Designing a small binder for a Salinibacterium RNA ligase family protein

A histidine sits on one helix of the target, with a glutamate a turn before it and a pair of leucines just beyond, so charged and greasy surfaces lie side by side. The target is a 2'-5' RNA ligase family protein from an unclassified Salinibacterium, possibly just one domain of it. Every structure and outcome here is a prediction, with no measured affinity behind it.

The target sequence: MTSGRFTVSALLEPASDFSHNRWPLHLTVVGNFVLEGCTYDVSEFLVDVTASHPPLTLLCGQDAWLAGDSLVTRIEPNVALTELHRELCHGLLLLGARFEASVQIMQHFAPHVAVQKTARLREGDVLKVGQLALIDRAAGWDPTSHEIIARGELQDLAALR

The starting design, a 93-residue minibinder: SLRRYRRLAAKANVQFYRELRYLAAQGVDDPASVANREAAFAEIAAEILAGPPPVIVGRARVRDPDGRLVPAEIRVTIDPDDHVTATVELLDR

In silico complex, binder last:
């Protein structure tokens, strides 16, 4: 019985596959989840969802400290982001995903961008998000290896009708 | 199979939210009720996994032309040939 370990994130700088401790600057939209079975179905789902959501314009808010002394830049409340997050979560649950106990989803969703040694966002920065990535956090069953296995482009609603 | 039902349920979920956004773009939906729609849908999604061919039924509150919040029912059905049908009914209450 094999299961994949995934995250759905907006990668905020150009990225290819990366190691677990070398994340590009990113905004996680759906935190860590486990899903057994065919990764094609998750990839298809991501593309289907993003094709029905317009690109996001987000505002960076105040810094905050998360558990474990992680400094982050908060993302100000945004209805479009919240809707995207919840739609992704709902569809993933239908596909059989299980979220890790520490993951904040739905009403607990608290979007943020971690401050890194080499890069950060600051309060007042405007963030444009046009693509989400599906990240396999254990490529080849190696938890130090992360692979971008799908990318979904955000699209204007009018283009869908 | 379970995989097929899950995949079709996920597709119906996508269509359900597309209809909600279409209604909002036409000024029929109240964005402030989004959380209520999603909570109701999450309860229904668990039943879809246990049951017959996917039918998603969810509710939202939308604004009518007079600006009043009115409940709406959205039904999404996927037939065996993967045709997706969505209907929206404003509930007068």
């Amino acid at each position: 019985m094999t299961s994949g370990r995934f995250t759905v994130s907006a990668l905020l700088e150009p990225a290819s596959d990366f190691s677990h401790n070398r994340w590009p600057l990113h905004l996680t939209v759906v935190g860590n989840f486990v899903l057994e079975g065919c990764t094609y179905d998750v990839s298809e789902f991501l593309v289907d969802v993003t094709a029905s959501h317009p690109p996001l314009t987000l505002l960076c808010g105040q810094d905050a400290w998360l558990a474990g002394d992680s400094l982050v830049t908060r993302i100000e409340p945004n209805v479009a982001l919240t809707e995207l997050h919840r739609e992704l979560c709902h569809g993933l649950l239908l596909l059989g995903a299980r979220f890790e106990a520490s993951v904040q989803i739905m009403q607990h969703f608290a979007p943020h961008v971690a401050v890194q040694k080499t890069a950060r966002l600051r309060e007042g920065d405007v963030l444009k998000v046009g693509q989400l990535a599906l990240i396999d956090r254990a490529a080849g069953w190696d938890p130090t290896s992360h692979e971008i296995i799908a990318r979904g482009e955000l699209q204007d609603l009018a283009a869908l009708r | 199979s379970l995989r097929r039902y899950r995949r079709l349920a996920a597709k119906a979920n996508v269509q359900f939210y597309r209809e909600l956004r279409y209604l909002a773009a036409q000024g029929v939906d109240d964005p402030a009720s989004v959380a209520n729609r999603e909570a109701a849908f999450a309860e229904i999604a668990a039943e879809i996994l246990a049951g017959p061919p996917p039918v998603i039924v969810g509710r939202a509150r939308v604004r009518d032309p007079d600006g009043r919040l009115v409940p709406a029912e959205i039904r999404v059905t996927i037939d065996p040939d993967d045709h997706v049908t969505a209907t929206v009914e404003l509930l007068d209450r």

That histidine is the target's H90, and its neighbours are E87, L94 and L95. Another target helix adds the acidic D41, E44 and D48, along with F45. The binder lays its first helix across this surface, with a little contact from its second. Each mutant below makes one or two swaps in the best design so far.

1. The binder's E38, on its second helix, forms a salt bridge with the target's R86. If the E38N mutant were made, would it lose grip? Yes, its predicted grip loosens, and it has no reliable modelled pose. Asparagine carries no charge, so losing the salt bridge is a plausible cause. The starting design stays.

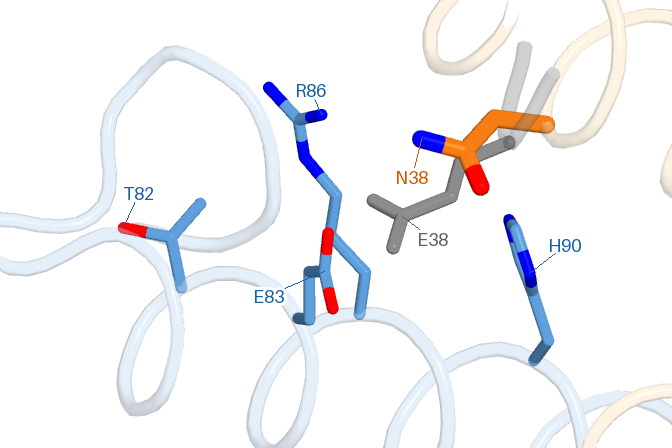
The E38N swap near the target's R86 and H90, with the old side chain in gray, the new one in orange and target residues in blue. Throughout, dashed lines are the polar contacts of just the one model drawn; the description keeps to bonds found in a majority of the models.

2. On the binder's first helix, Y17 rests against the target's E87 and H90 and hydrogen bonds to H90. Is Y17K better, worse or the same for binding? Far better, by prediction. Lysine keeps the hydrogen bond and the contact with E87, though it no longer packs against H90. Elsewhere, binder R18 reaches target A158, while binder R21 stops packing on target S52. A flexible, positive side chain probably suits the acidic E87, although no salt bridge appears. Y17K is carried forward.

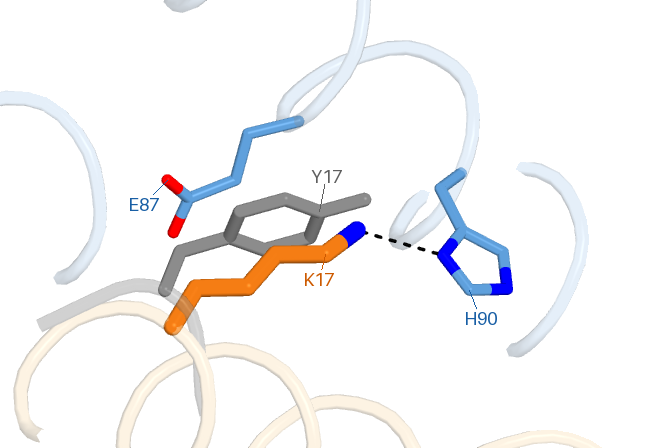
Y17K beside the target's E87 and H90.

3. Near the start of the first helix, the binder's R6 lies against the target's L94, L95 and G96. If the binder carried R6L, would binding get stronger? No, it is predicted to weaken sharply, and no dependable pose emerges. Leucine looks a natural partner for other leucines, but arginine may cover this patch better, with a long stem for packing and a tip that is comfortable in water.

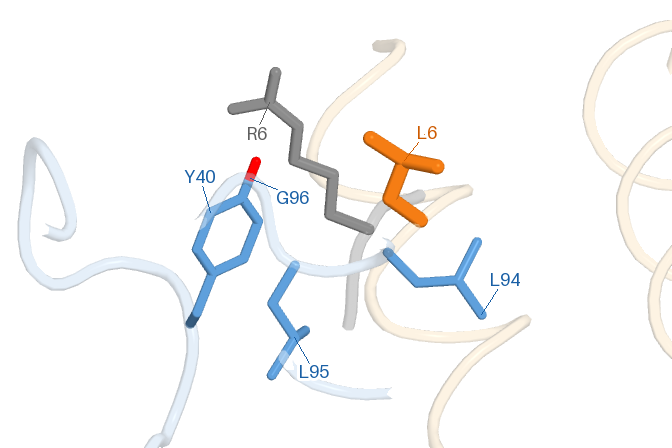
R6L with the target's L94, L95 and G96.

4. On the second helix, binder E38 now only grazes the target's R86 and H90, and binder F41 brushes target L94. Could E38T+F41R weaken the interaction? Yes, the prediction is much weaker, with no trustworthy pose. Such light contacts explain little. The pair removes an acid and puts a positive charge in place of a ring near the target's R86, and either change could be responsible.

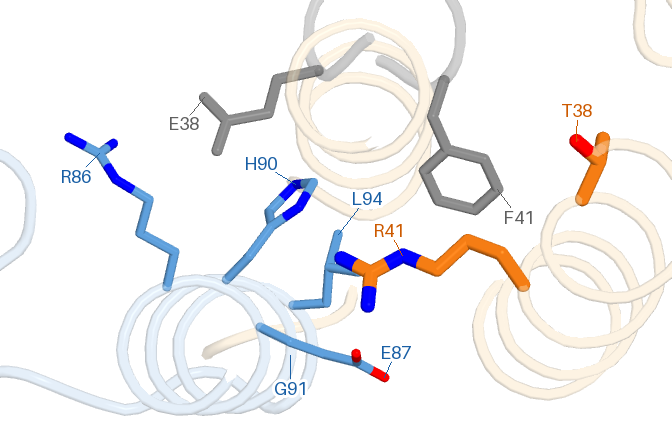
E38T+F41R laid onto the earlier design's pose, near the target's R86, H90 and L94.

5. The binder's D29 sits in a loop without lasting target contact, and its L49, on the second helix, only just reaches target L94. True or false: D29S+L49D changes binding very little. False; predicted binding deteriorates badly, and the complex cannot be placed with confidence. Aspartate is a poor helix former and a poor neighbour for leucine, so L49D may unsettle the binder, but the two swaps are not tested apart.

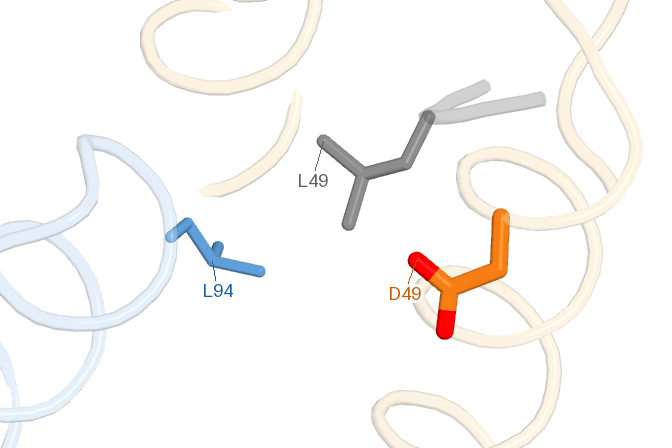
L49D laid onto the earlier design's pose, next to the target's L94.

6. The binder's N13, on the first helix, touches target L94, while its H83, on the third strand, makes no steady contact. Would N13H+H83R compromise the binder's hold? Unlikely; the hold is predicted to tighten. H13 packs against the target's E87, H90, G91 and L94 and hydrogen bonds to the backbone of E87 and G91. R83 stays out of contact. Binder K17 gives up its hydrogen bond to target H90, and binder R18 leaves target A158. The ring's wider footprint is a plausible cause, though this mutant alone cannot divide the credit. Both swaps are kept.

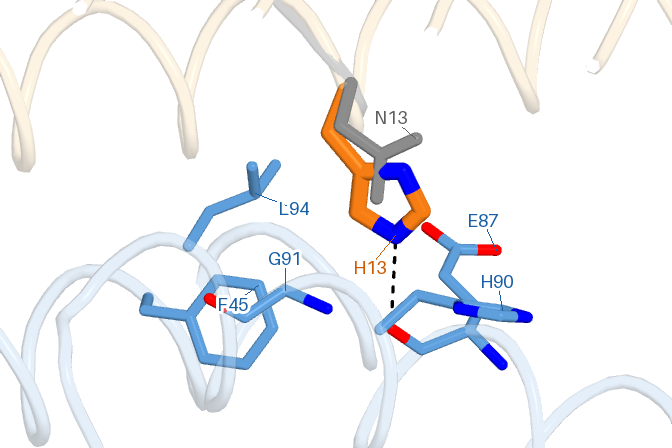
N13H among the target's E87, H90, G91 and L94.

7. Late in the first helix, the binder's R21 hydrogen bonds to the target's S52 and H53, packs against H53 and forms a salt bridge with E87. Would the R21I mutant lose grip? Yes, its modelled grip loosens greatly. Isoleucine touches the target's S52 and L157 instead. It can neither hydrogen bond through its side chain nor pair with an acid, and the new packing seems a poor substitute.

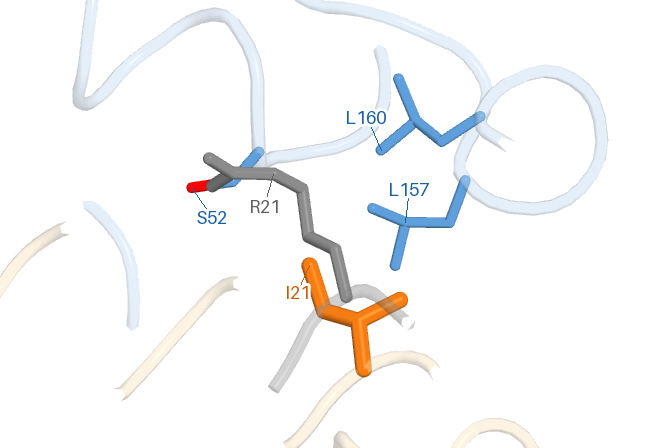
R21I near the target's S52 and L157, with the old binder laid onto the new pose.

8. The binder's R37, on the second helix, has no steady contact with the target. Is R37M better, worse or the same as the best design so far? Better, in the prediction. Methionine makes no steady contact either, so the interface does not explain the gain; an effect on the binder's own fold is one possibility. R37M is carried forward.

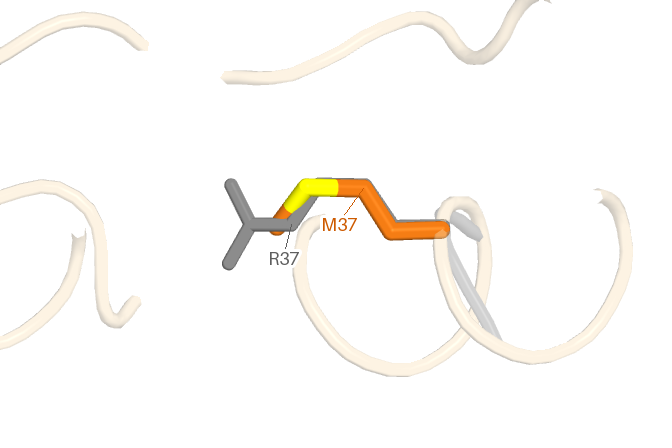
R37M, with no target residue close enough to be drawn.

9. On the first helix, binder R7 forms a salt bridge with target E44, and binder V14 nestles against target F45 and D48. Would R7A+V14F make binding stronger? No, it is expected to become much weaker, and the pose is uncertain. Alanine cannot make the salt bridge, and phenylalanine may crowd a space that fits valine. Either or both could matter.

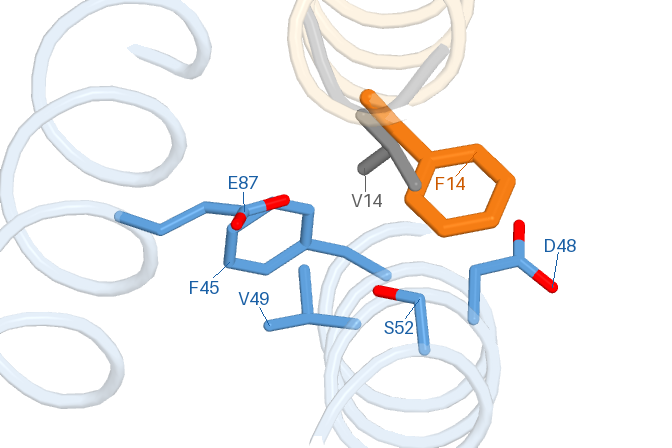
V14F near the target's F45, D48 and V49.

10. Binder R6 covers the target's L94, L95 and G96, while binder R21 engages its S52, H53 and E87. Could R6K+R21Y weaken the interaction? Yes, it is predicted to weaken it severely, leaving no convincing pose. Lysine keeps the charge at position 6 but lacks arginine's broad tip, and tyrosine cannot form a salt bridge at 21. Their shares of the loss are unknown.

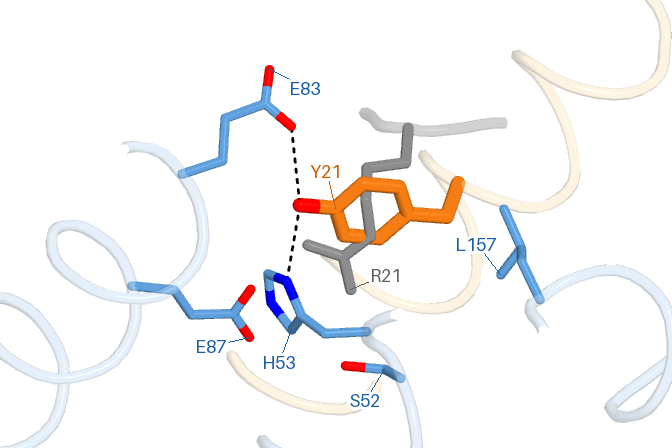
R21Y near the target's S52, H53 and E87.

11. The binder's H13 spans the target's E87, H90, G91 and L94, with hydrogen bonds to the backbone. True or false: going back to asparagine with H13N changes binding very little. False; computed binding deteriorates. N13 reaches only L94. Binder K17 regains its hydrogen bond and packs on target H90, and binder R21 bonds to the backbone of target S52, but these do not make up the difference. Since R83 is still present, this mutant shows that the histidine itself contributes to the prediction.

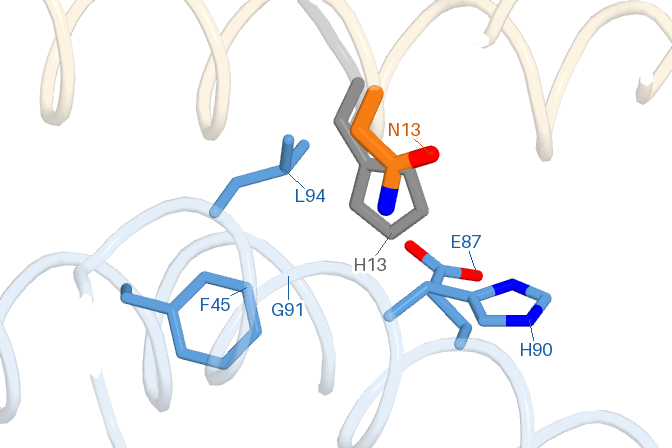
H13N with the target's E87, H90, G91 and L94.

12. The same binder histidine, packed along the target helix from E87 to L94, can also give way to a larger ring. Would H13Y compromise the hold? Unlikely; the predicted hold stays about the same. Tyrosine covers the same target residues and trades the backbone hydrogen bonds for one to H90. Binder V14 picks up target V49, while binder A9 loses target L94. This suggests that a polar ring filling the space matters more than any particular hydrogen bond. H13 stays.

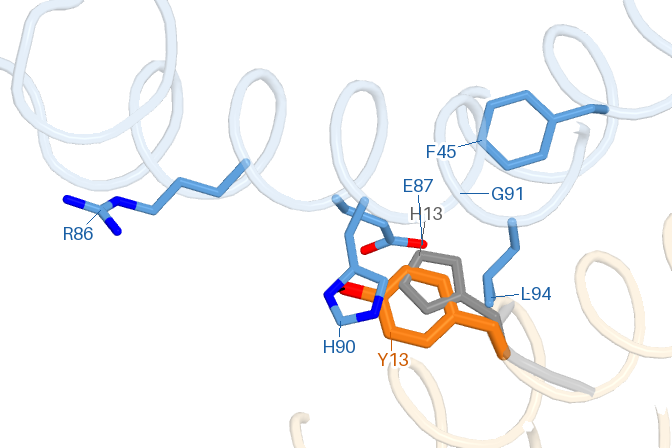
H13Y against the target's E87, H90, G91 and L94.

13. The binder's E19, on the first helix, forms a salt bridge with R161 at the target's very end. If the E19R mutant were made, would it lose grip? No, its predicted grip is about the same. R19 makes no steady contact, while binder R3 gains packing on target D41 and binder H13 on target F45. A bridge to an exposed chain end may be worth little, or the new contacts may offset its loss. E19 stays.

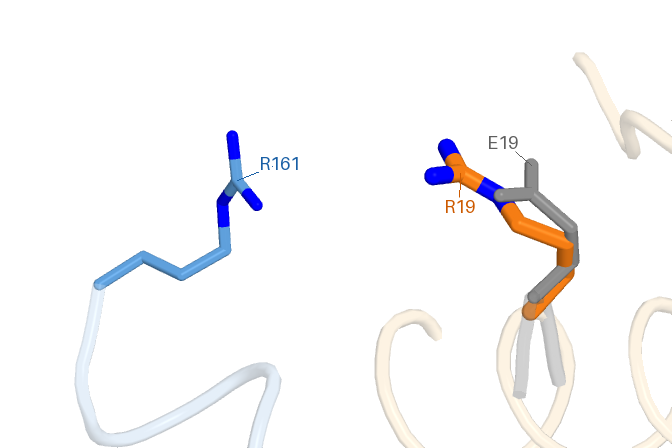
E19R near the target's R161.

14. Binder R3 touches target C38 and forms a salt bridge with D41, and binder V14 sits against target F45 and D48. Is R3D+V14K better, worse or the same? Far worse, according to the prediction, with no credible pose. Aspartate would face another acid, and lysine would bring a long, charged chain up to a phenylalanine. Both are plausible faults, and this mutant cannot separate them.

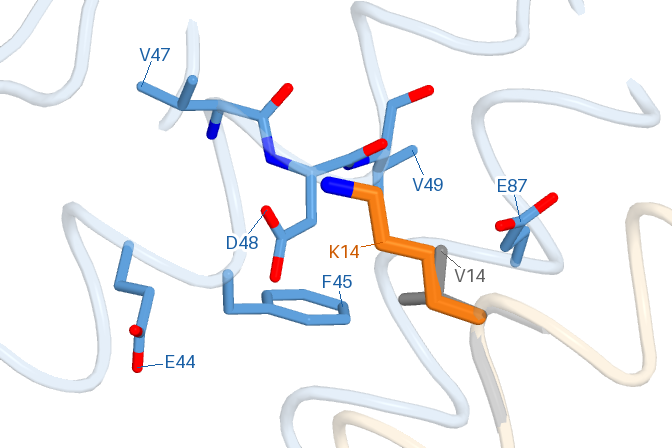
V14K laid onto the earlier design's pose, near the target's E44, F45 and D48.

15. Binder V14 meets the target's F45 and D48, and a turn further on, binder K17 leans on target E87. If the binder carried V14R+K17M, would binding get stronger? No, predicted binding falls steeply. R14 forms a salt bridge with target D48 and packs on D48 and V49, but leaves F45. M17 still touches E87, without a charge. Binder K11 loses its own bridge to D48, and binder H13 loses its backbone hydrogen bonds. The new bridge thus seems only to replace an old one while disturbing its neighbours, though neither swap can be blamed alone.

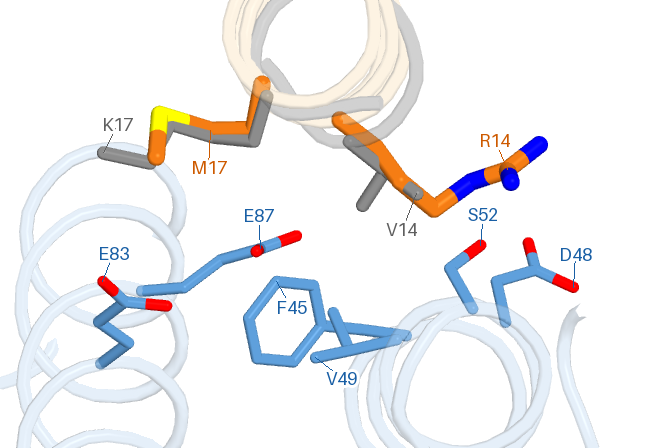
V14R+K17M near the target's F45, D48, V49 and E87.

16. Binder H13 lies along the target's E87, H90, G91 and L94, and binder E19 pairs with target R161. Could H13N+E19Q weaken the interaction? Yes, the modelled interaction is weaker. N13 again touches only L94, and Q19 has no steady partner. Binder K17 and R21 regain their hydrogen bonds to target H90 and the S52 backbone. The result resembles H13N alone, so the missing ring probably accounts for most of it.

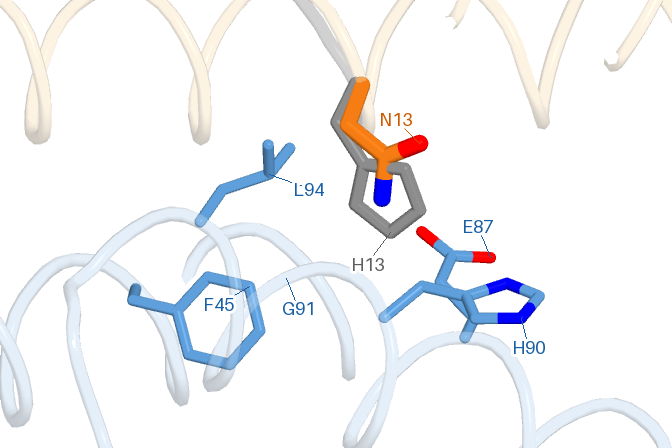
H13N, from the H13N+E19Q mutant, with the target's E87, H90, G91 and L94.

17. The binder's R21 links the target's S52, H53 and E87 from within a helix. True or false: R21P changes binding very little. False; predicted binding deteriorates drastically, and no firm pose is found. Proline cannot make arginine's polar contacts, and with no backbone NH it may also distort the helix.

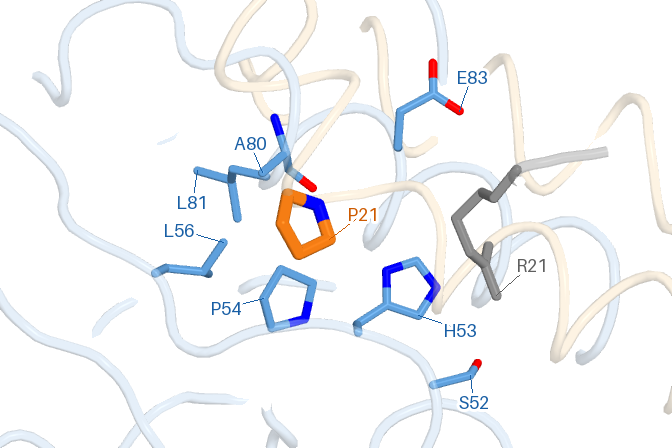
R21P laid onto the earlier design's pose, near the target's S52, H53 and P54.

18. Binder R21 also supplies a positive partner for target E87, beside its hydrogen bonds to S52 and H53. Would reversing the charge with R21E compromise the hold? Yes, the predicted hold is weaker, though the drop is smaller than with isoleucine or proline. E21 loses those contacts and sits close to the like charge of E87. Binder R18 forms a salt bridge with E87 instead, which may cushion the loss.

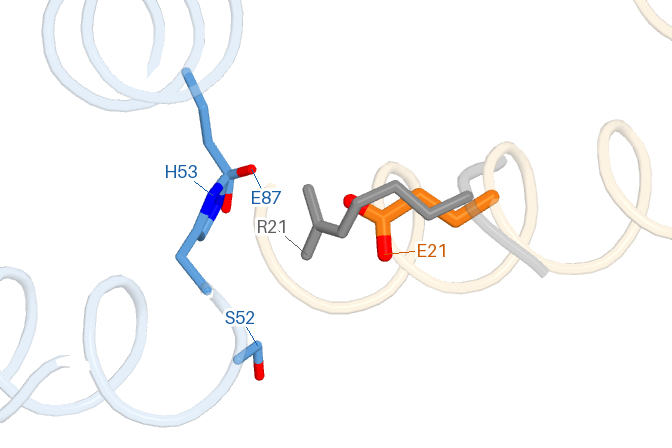
R21E beside the target's S52, H53 and E87.

The best design overall is the one reached with mutant 8, carrying N13H+Y17K+R37M+H83R. It is predicted to bind far better than the start, and its interface is modelled with confidence.

The final sequence: SLRRYRRLAAKAHVQFKRELRYLAAQGVDDPASVANMEAAFAEIAAEILAGPPPVIVGRARVRDPDGRLVPAEIRVTIDPDDRVTATVELLDR

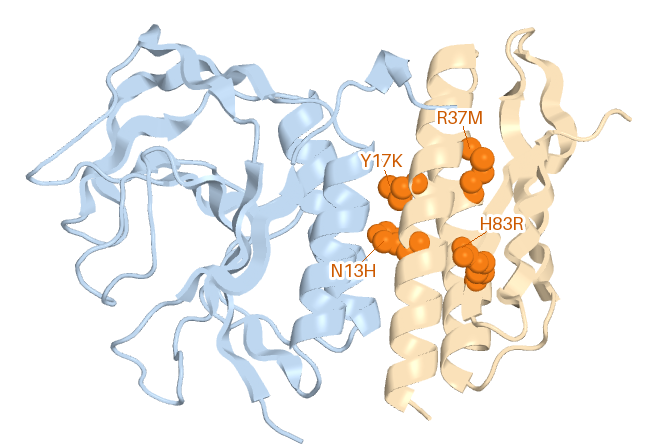
The whole final complex, with the target in pale blue, the binder in pale orange and the side chains that differ from the start as orange spheres.

For this target, the predictions favor a binder whose first helix carries the interface and presents positive side chains to the target's acids. Binder R3 pairs with target D41, R7 with E44, and K11 with E44 and D48, although none of these is tested alone. Lysine is strongly preferred to tyrosine at binder position 17, beside target E87. Arginine is the best residue tried at 21, where it joins the target's S52, H53 and E87.

Between these charges, the predictions favor a polar ring, histidine or tyrosine, at binder position 13, against the target's E87, H90, G91 and L94. They favor keeping arginine at 6, over target L94 and L95, and the compact valine at 14, against target F45. Every larger replacement at 14 fares badly, though always alongside another swap. The binder's salt bridge from E19 to target R161 looks dispensable, and methionine at 37 helps for reasons the contacts do not reveal.

The changes to avoid, by these predictions, are leucine at binder position 6, asparagine at 13, and isoleucine, proline or glutamate at 21. The second helix also calls for care, since mutants that alter binder E38, F41 or L49 all lose predicted binding despite those residues' modest contact with the target.